User: The target is the phosphocarrier protein HPr: MKTVEYTIQDPVGIHARPASKLVQALSKFKSKIILEFDGKTANAKSIINLMSLGVTGGSKVTFKIEGEDEEELSNSILQILGDFGL

The starting nanobody is: QVQLQESGGGLVQPGGSLRLSCAASGFNDNTLVMSWVRQAPGEGREWVSSIFIENDAAYYDDSVKGRFTIARDNVKNTLYLLMDSLKSDDTAVYYCTTLSEGYDGRPGKLVWGQGTQVTVSS

Predicted structure:
Amino acid sequence: MKTVEYTIQDPVGIHARPASKLVQALSKFKSKIILEFDGKTANAKSIINLMSLGVTGGSKVTFKIEGEDEEELSNSILQILGDFGL
Amino acid sequence: QVQLQESGGGLVQPGGSLRLSCAASGFNDNTLVMSWVRQAPGEGREWVSSIFIENDAAYYDDSVKGRFTIARDNVKNTLYLLMDSLKSDDTAVYYCTTLSEGYDGRPGKLVWGQGTQVTVSS
Repeated sequence: MKTVEYTIQDPVGIHARPASKLVQALSKFKSKIILEFDGKTANAKSIINLMSLGVTGGSKVTFKIEGEDEEELSNSILQILGDFGL
Repeated sequence: QVQLQESGGGLVQPGGSLRLSCAASGFNDNTLVMSWVRQAPGEGREWVSSIFIENDAAYYDDSVKGRFTIARDNVKNTLYLLMDSLKSDDTAVYYCTTLSEGYDGRPGKLVWGQGTQVTVSS
């Protein structure tokens, strides 16, 4: 299992259009991806779960990644987030 | 504003099939994703499937993959969930949802239907 912390750069937080791009990008990986924020968790491959977390701008979040491609994703996830302006 | 109305739920035996429908009105260019979400008694809401409007890409929770199919008819503005090989664990109220890009600094707008009951019991 890989754990990646990230501080959300978008002042609105995780909002719908970047989140939909993120979900589609993460869905290409076989690993289970859990996002934790403020004691709550979400399946990062579910747009509904992700949006329900209510992540605000400047918030620290934690990705927990577990699966056969966890190393590849853990090395890429910050770039993926940056590419969508998160 | 988007309005959603589900139908097609019912009582079915394990191994059976159902087709859920969600009639949608008030779609606009900001609608990004339509989804099915379910809630069993005493449980939280559980994402089932989503279809992305821009490319019709469909995604499923692992618990329903291979058994459920999400589809939409953009002429009728109707979302479908084709449910096969139903199990008792699939018993829930099924909600149709839409997610649209938000205005005025809001992160997004999520609209829910009223839900339709699916009961899988012998």

Advisor: All structures and binding outcomes here are computational predictions, not assay results.

User: Numbering each chain sequentially, the first design carries S35A, Y59G, L99D and L110W. S35 packs against HPr's I48, which L110 grazes; Y59 meets its Q24 and S27, and L99 its A16, I47 and M51. Does predicted binding rise?

Advisor: No, it is predicted to fall. W110 engages HPr's I48, but the other three positions lose their packing. Removing nonpolar surface and putting a charge beside a hydrophobic patch probably both hurt.

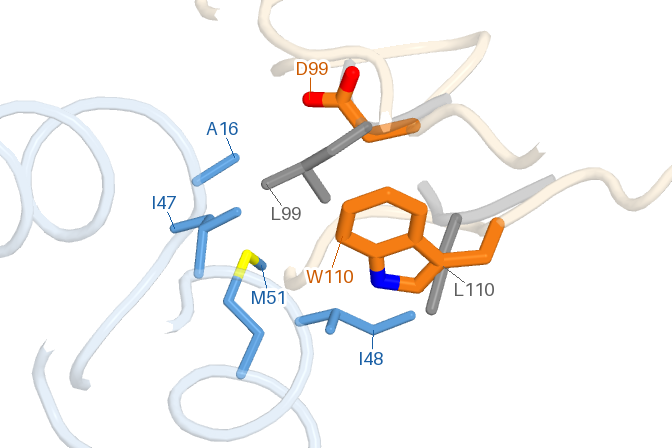
L99D and L110W appear with HPr's A16, I47, I48 and M51, old side chains gray, new ones orange and target residues blue. Each close-up shows one of several predicted models, with close polar atoms joined by dashes; the text counts only contacts that most of the models share.

User: Next come S35Y, S50Y, L99M and R106W. S50 in CDR2 skims HPr's I47, and R106 in CDR3 its V12. Does this raise, lower or preserve predicted binding?

Advisor: It lowers predicted binding sharply. Y50 and W106 gain contacts, but M99 loses HPr's A16 and M51, and the binder's P107 loses its backbone hydrogen bond to HPr's A16. The added bulk may displace CDR3.

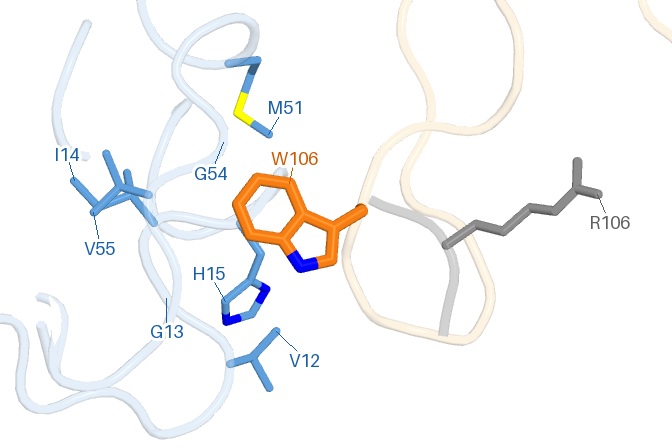
R106W is shown near HPr's V12, I14, H15 and M51, with the old binder laid onto the new pose.

User: Is L99F alone, replacing the CDR3 leucine against HPr's A16, I47 and M51, an improvement or a regression?

Advisor: A large predicted regression. F99 reaches the same residues, but neighboring contacts shift, with the binder's S35 and W47 leaving HPr's I48. The site probably fits leucine better than a larger, rigid ring.

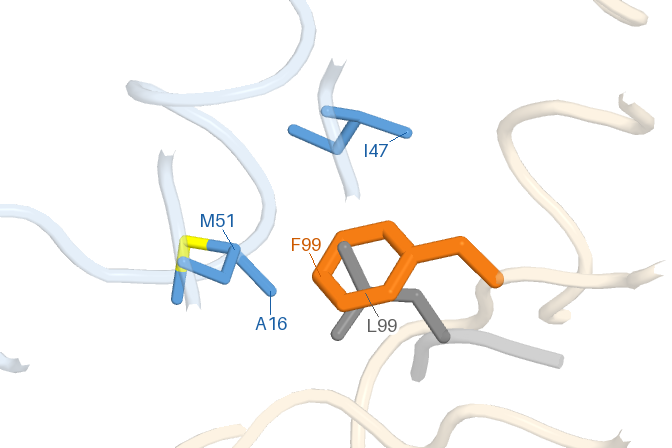
L99F is shown with HPr's A16, I47 and M51.

User: Consider V33A, F52Y, E54D and G108S. V33 contacts HPr's I47, and F52 its S20, V23 and Q24. E54 forms a salt bridge with its K21 and a hydrogen bond with its Q24, while G108 brushes its A16. Could these weaken the interaction?

Advisor: Unlikely; predicted binding stays similar, so the starting design remains the incumbent. A33 and D54 lose contact, while Y52 trades HPr's V23 for I47 and S108 hydrogen-bonds to its A16 backbone. Gains and losses may cancel.

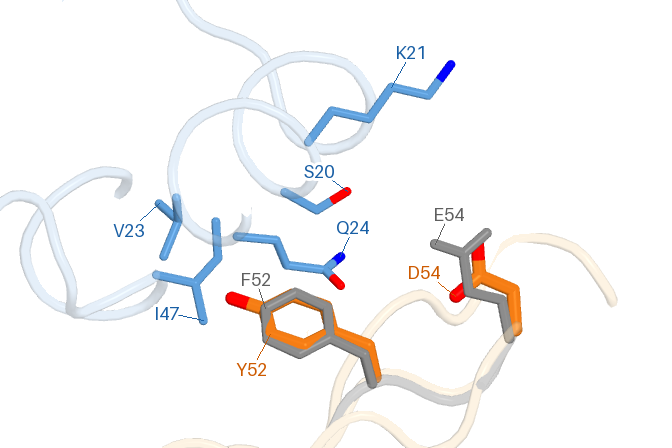
F52Y and E54D are shown with HPr's S20, K21, V23, Q24 and I47.

User: Does predicted binding rise after E54R, Y59F, T97I and G108Y? T97, at the base of CDR3, lightly touches HPr's I48.

Advisor: No, it is predicted to stay flat, and the incumbent stays. R54 sits near HPr's like-charged R17, F59 keeps the tyrosine's packing, and I97 adds little. Y108 packs against HPr's M51 and hydrogen-bonds to its backbone, perhaps offsetting the lost salt bridge.

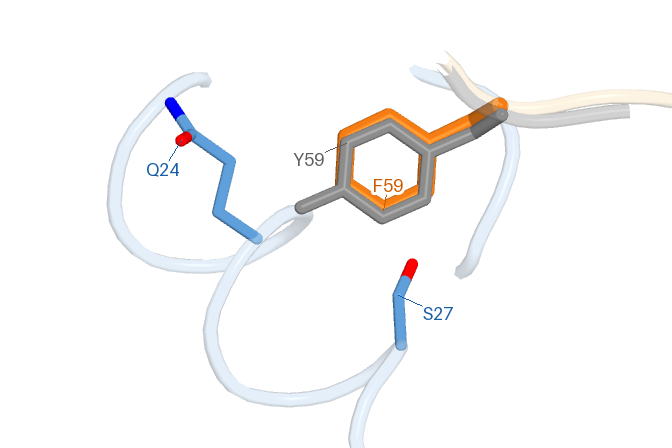
Y59F is shown with HPr's Q24 and S27.

User: F52V, E54A and Y59T alter the CDR2 residues facing HPr's helix from S20 to S27, and G108L accompanies them. Is predicted binding raised, lowered or preserved?

Advisor: Predicted binding is greatly lowered. No reliable pose emerges, so new contacts cannot be described. Shrinking both aromatics and removing the glutamate plausibly leaves too little to hold that helix.

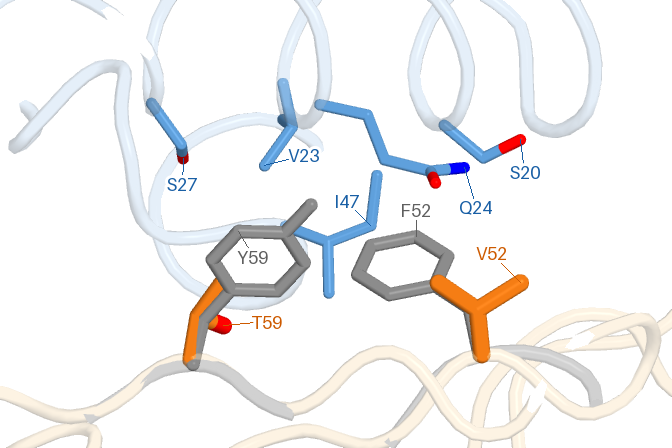
F52V and Y59T are laid onto the earlier pose beside HPr's S20, V23, Q24, S27 and I47.

User: Take S35T, Y59R, E101D and G105Y. In CDR3, E101 lies against HPr's R17 and G105 grazes its V12. Improvement or regression?

Advisor: A large predicted regression, although D101 forms a salt bridge with HPr's R17 and R59 a hydrogen bond with its S27. Y105 settles on HPr's A16 and M51, while the binder's L99 and P107 lose hold of that alanine. The new ring may compete with existing anchors.

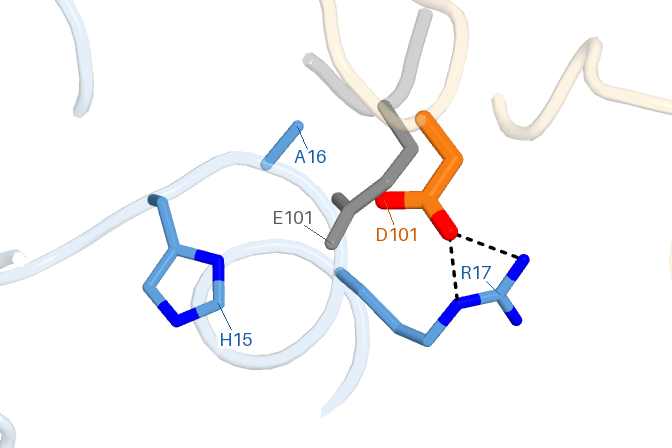
E101D is shown with HPr's H15, A16 and R17.

User: Could S50G, Y59F, T97V and G105P weaken the interaction? Of the old residues, only Y59 has more than a glancing contact.

Advisor: Yes, they are predicted to weaken it. F59 retains its partners, and the binder's V97 and W112 gain packing against HPr's I48, so the contacts do not explain the decline. Glycine and proline substitutions might disturb the backbone's preferred shape.

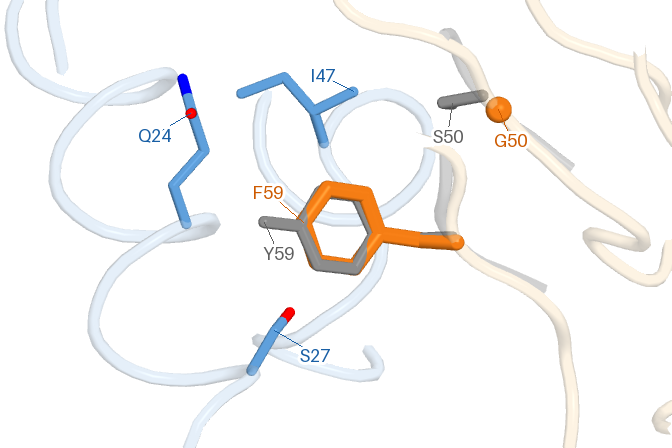
Y59F and S50G are shown with HPr's Q24, S27 and I47.

User: Does predicted binding rise with E54R alone, replacing the partner of HPr's K21 and Q24?

Advisor: No, it is predicted to fall steeply. Both polar bonds disappear, and R54 approaches HPr's R17, where repulsion is likely. This suggests that the accompanying mutations masked the cost of E54R earlier.

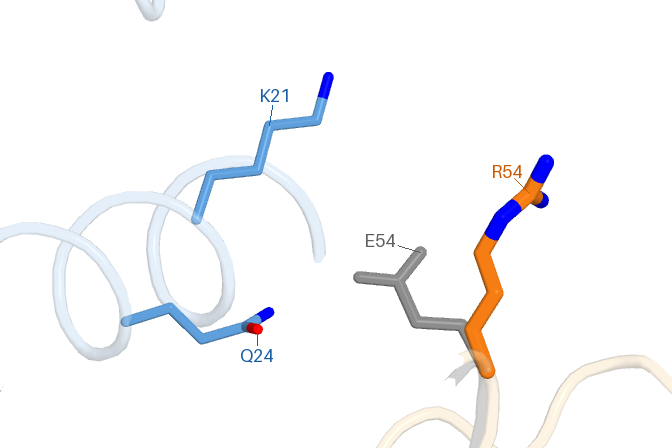
E54R is shown with HPr's K21 and Q24.

User: P107 in CDR3 rests on HPr's H15 and shares a backbone hydrogen bond with its A16. Does P107R raise, lower or preserve predicted binding?

Advisor: It raises predicted binding, making this the new incumbent. R107 keeps the backbone bond and extends across HPr's V12, I14, H15 and G54. With no salt bridge appearing, the benefit probably comes from the long side chain covering surface that proline cannot reach.

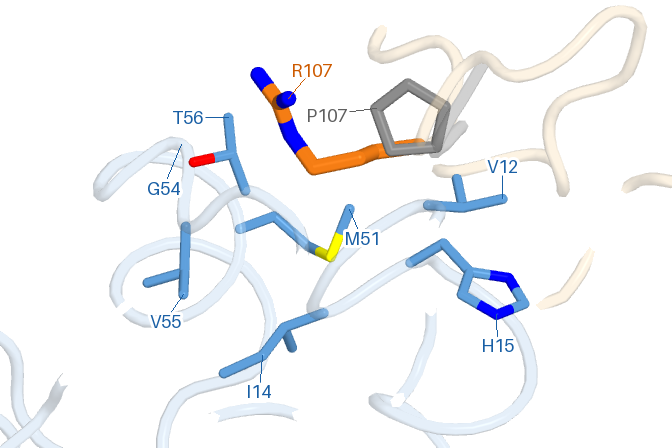
P107R is shown with HPr's V12, I14, H15 and G54.

User: On that background come Y59A, Y103R, G108S and L110I. Y59 meets HPr's Q24 and S27, Y103 has no stable partner, G108 skims HPr's A16 and M51, and L110 now packs against its I48. Improvement or regression?

Advisor: A predicted improvement, and all four carry forward. I110 keeps HPr's I48 and the binder's E101 gains its A16, but A59 and S108 touch only lightly, R103 stays free, and R107 loses its backbone bond and some packing. These contacts do not readily explain the gain.

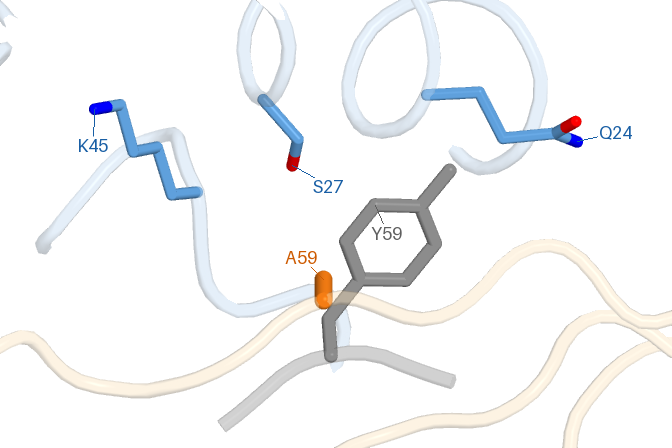
Y59A is shown with HPr's Q24, S27 and K45.

User: Could L32I, V33I, S35R and N55D weaken the interaction? In CDR1, L32 contacts HPr's A16 and R17, V33 its I47 and S35 its I48; N55 in CDR2 hydrogen-bonds to its Q24.

Advisor: Yes, predicted binding is much weaker, with no dependable pose. A long, charged arginine beside HPr's hydrophobic I48 is a plausible cause, though no mutation is isolated.

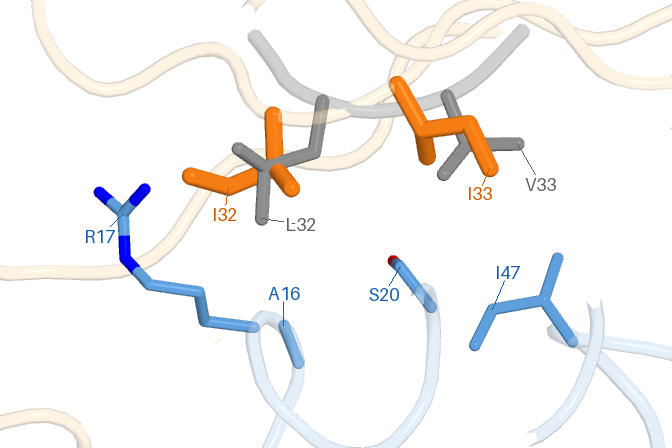
L32I and V33I are shown with HPr's A16, R17, S20 and I47.

User: G102 in CDR3 makes no lasting contact. Does predicted binding rise after G102D?

Advisor: No, it is predicted to stay flat, so the incumbent is unchanged. D102 only brushes HPr's R17, probably too loosely for the opposite charges to matter.

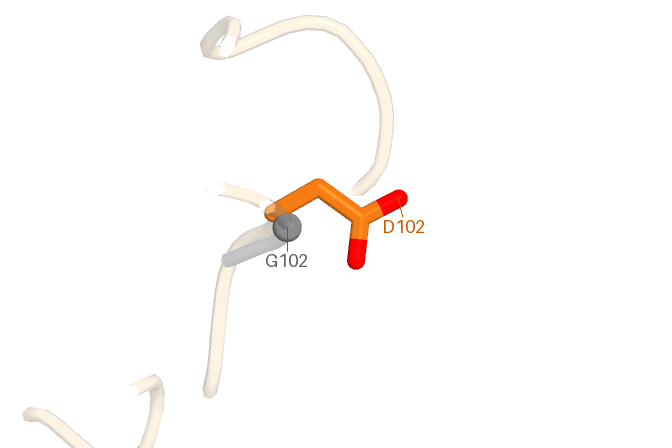
G102D is shown with no target residue close enough to draw.

User: Now V33Q, F52Y, A57E and S108Q. V33 and F52 retain their original packing, A57 in CDR2 grazes HPr's Q24, and S108 its H15, A16 and M51. Is predicted binding raised, lowered or preserved?

Advisor: Predicted binding is lowered substantially. Every new side chain makes a hydrogen bond, and E57 forms a salt bridge with HPr's K28, yet the binder's S35 and W47 leave HPr's I48. The new polar bonds may not repay the cost of shedding water.

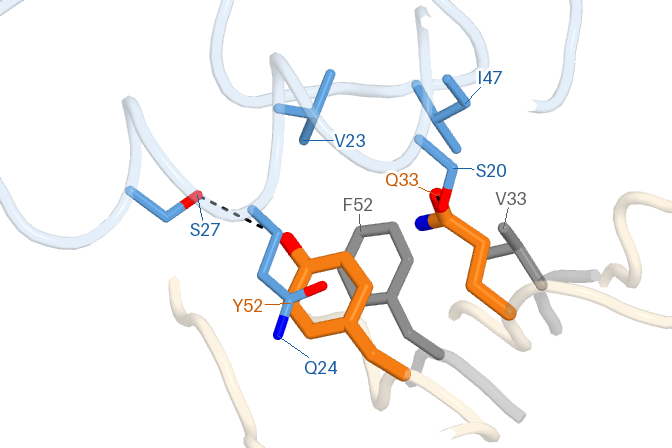
F52Y and V33Q are shown with HPr's S20, V23, Q24, S27 and I47.

User: What about F52Y, A57S, A59Y and S108G? F52 lies on HPr's S20, V23 and Q24, while the others touch lightly. Improvement or regression?

Advisor: Neither; it is predicted to perform on par, and the incumbent holds. Y59 regains HPr's Q24 and S27, Y52 loses its V23, and S57 and G108 remain peripheral. The restored packing may balance the losses, which again include contacts with HPr's I48.

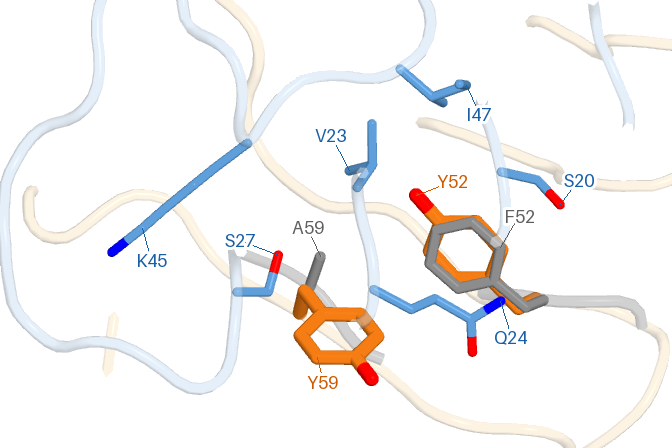
F52Y and A59Y are shown with HPr's S20, V23, Q24 and S27.

User: Could L32V, F52H, A57R and S108G weaken the interaction? The firm contacts here are L32 with HPr's A16 and R17, and F52 with its S20, V23 and Q24.

Advisor: Yes, weaker binding is expected. V32 and H52 keep those partners, H52 adds a hydrogen bond to HPr's S20, and G108 loses contact. Smaller side chains may pack less well, and R57 near HPr's K28 may be unfavorable, but the cause is uncertain.

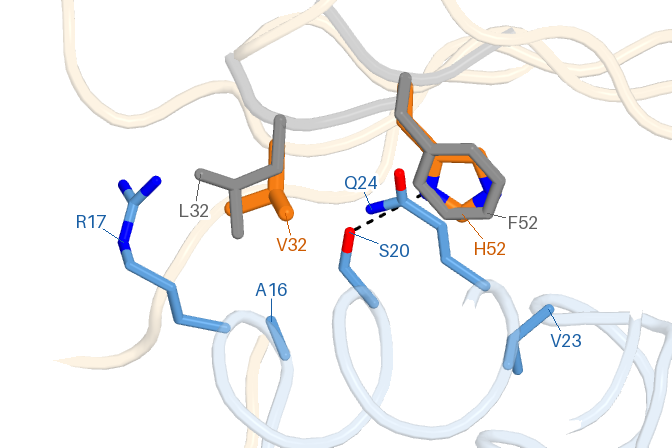
F52H and L32V are shown with HPr's A16, R17, S20, V23 and Q24.

User: Does predicted binding rise after V33A, A59Y, G102D and G105T? V33 packs against HPr's I47, A59 skims its S27 and K45, G105 skims its H15, and G102 is free.

Advisor: Yes, it is predicted to rise, and this becomes the incumbent. Y59 again covers HPr's Q24 and S27. As A33 withdraws from HPr's I47, the binder's F52 picks it up, and its W112 replaces W47 against HPr's I48. D102 and T105 have no stable partners. Repacking may explain the gain, but no single mutation can take the credit.

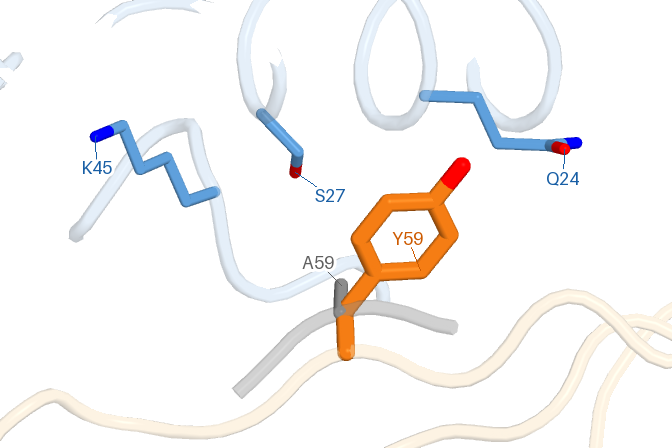
A59Y is shown with HPr's Q24, S27 and K45.

User: Which design is best overall, and what does HPr want from a binder?

Advisor: This incumbent is best, with far better predicted binding than the start. It carries V33A, G102D, Y103R, G105T, P107R, G108S and L110I: QVQLQESGGGLVQPGGSLRLSCAASGFNDNTLAMSWVRQAPGEGREWVSSIFIENDAAYYDDSVKGRFTIARDNVKNTLYLLMDSLKSDDTAVYYCTTLSEDRDTRRSKIVWGQGTQVTVSS

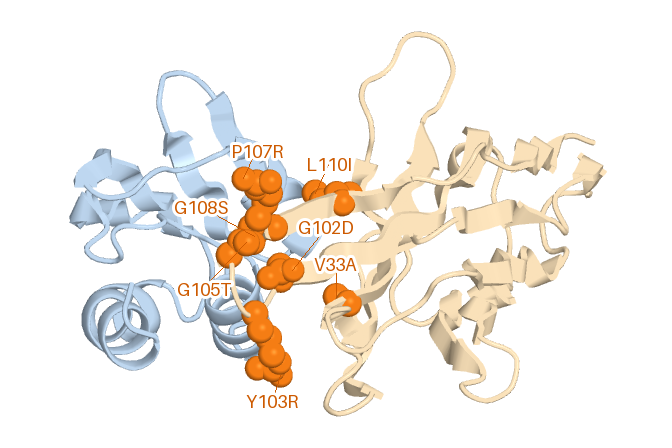
The final complex shows HPr in pale blue and the nanobody in pale orange, with side chains that differ from the start as orange spheres.

The predictions favor closely fitted hydrophobic packing around HPr's I47, I48 and M51, supplied by the binder's L99 and I110 and its framework V37 and W112. Along HPr's helix from A16 to S27, they favor the binder's L32, a nonpolar aromatic at 52 and N55 as a hydrogen-bond partner. Its Y59 packs there too, though alanine can be tolerated.

HPr's K21 and R17 appear to want acidic partners, the binder's E54 and E101. Arginine at binder position 107 is the only mutation predicted to help on its own, although its contacts do not persist in the final complex.

On the binder, the predictions argue against phenylalanine at 99 and arginine at 54 and, less certainly, against bulk at 35 or shrinking both CDR2 aromatics together. They favor preserving the existing fit over simply adding contacts, since several designs gain hydrogen bonds or salt bridges and still fare much worse.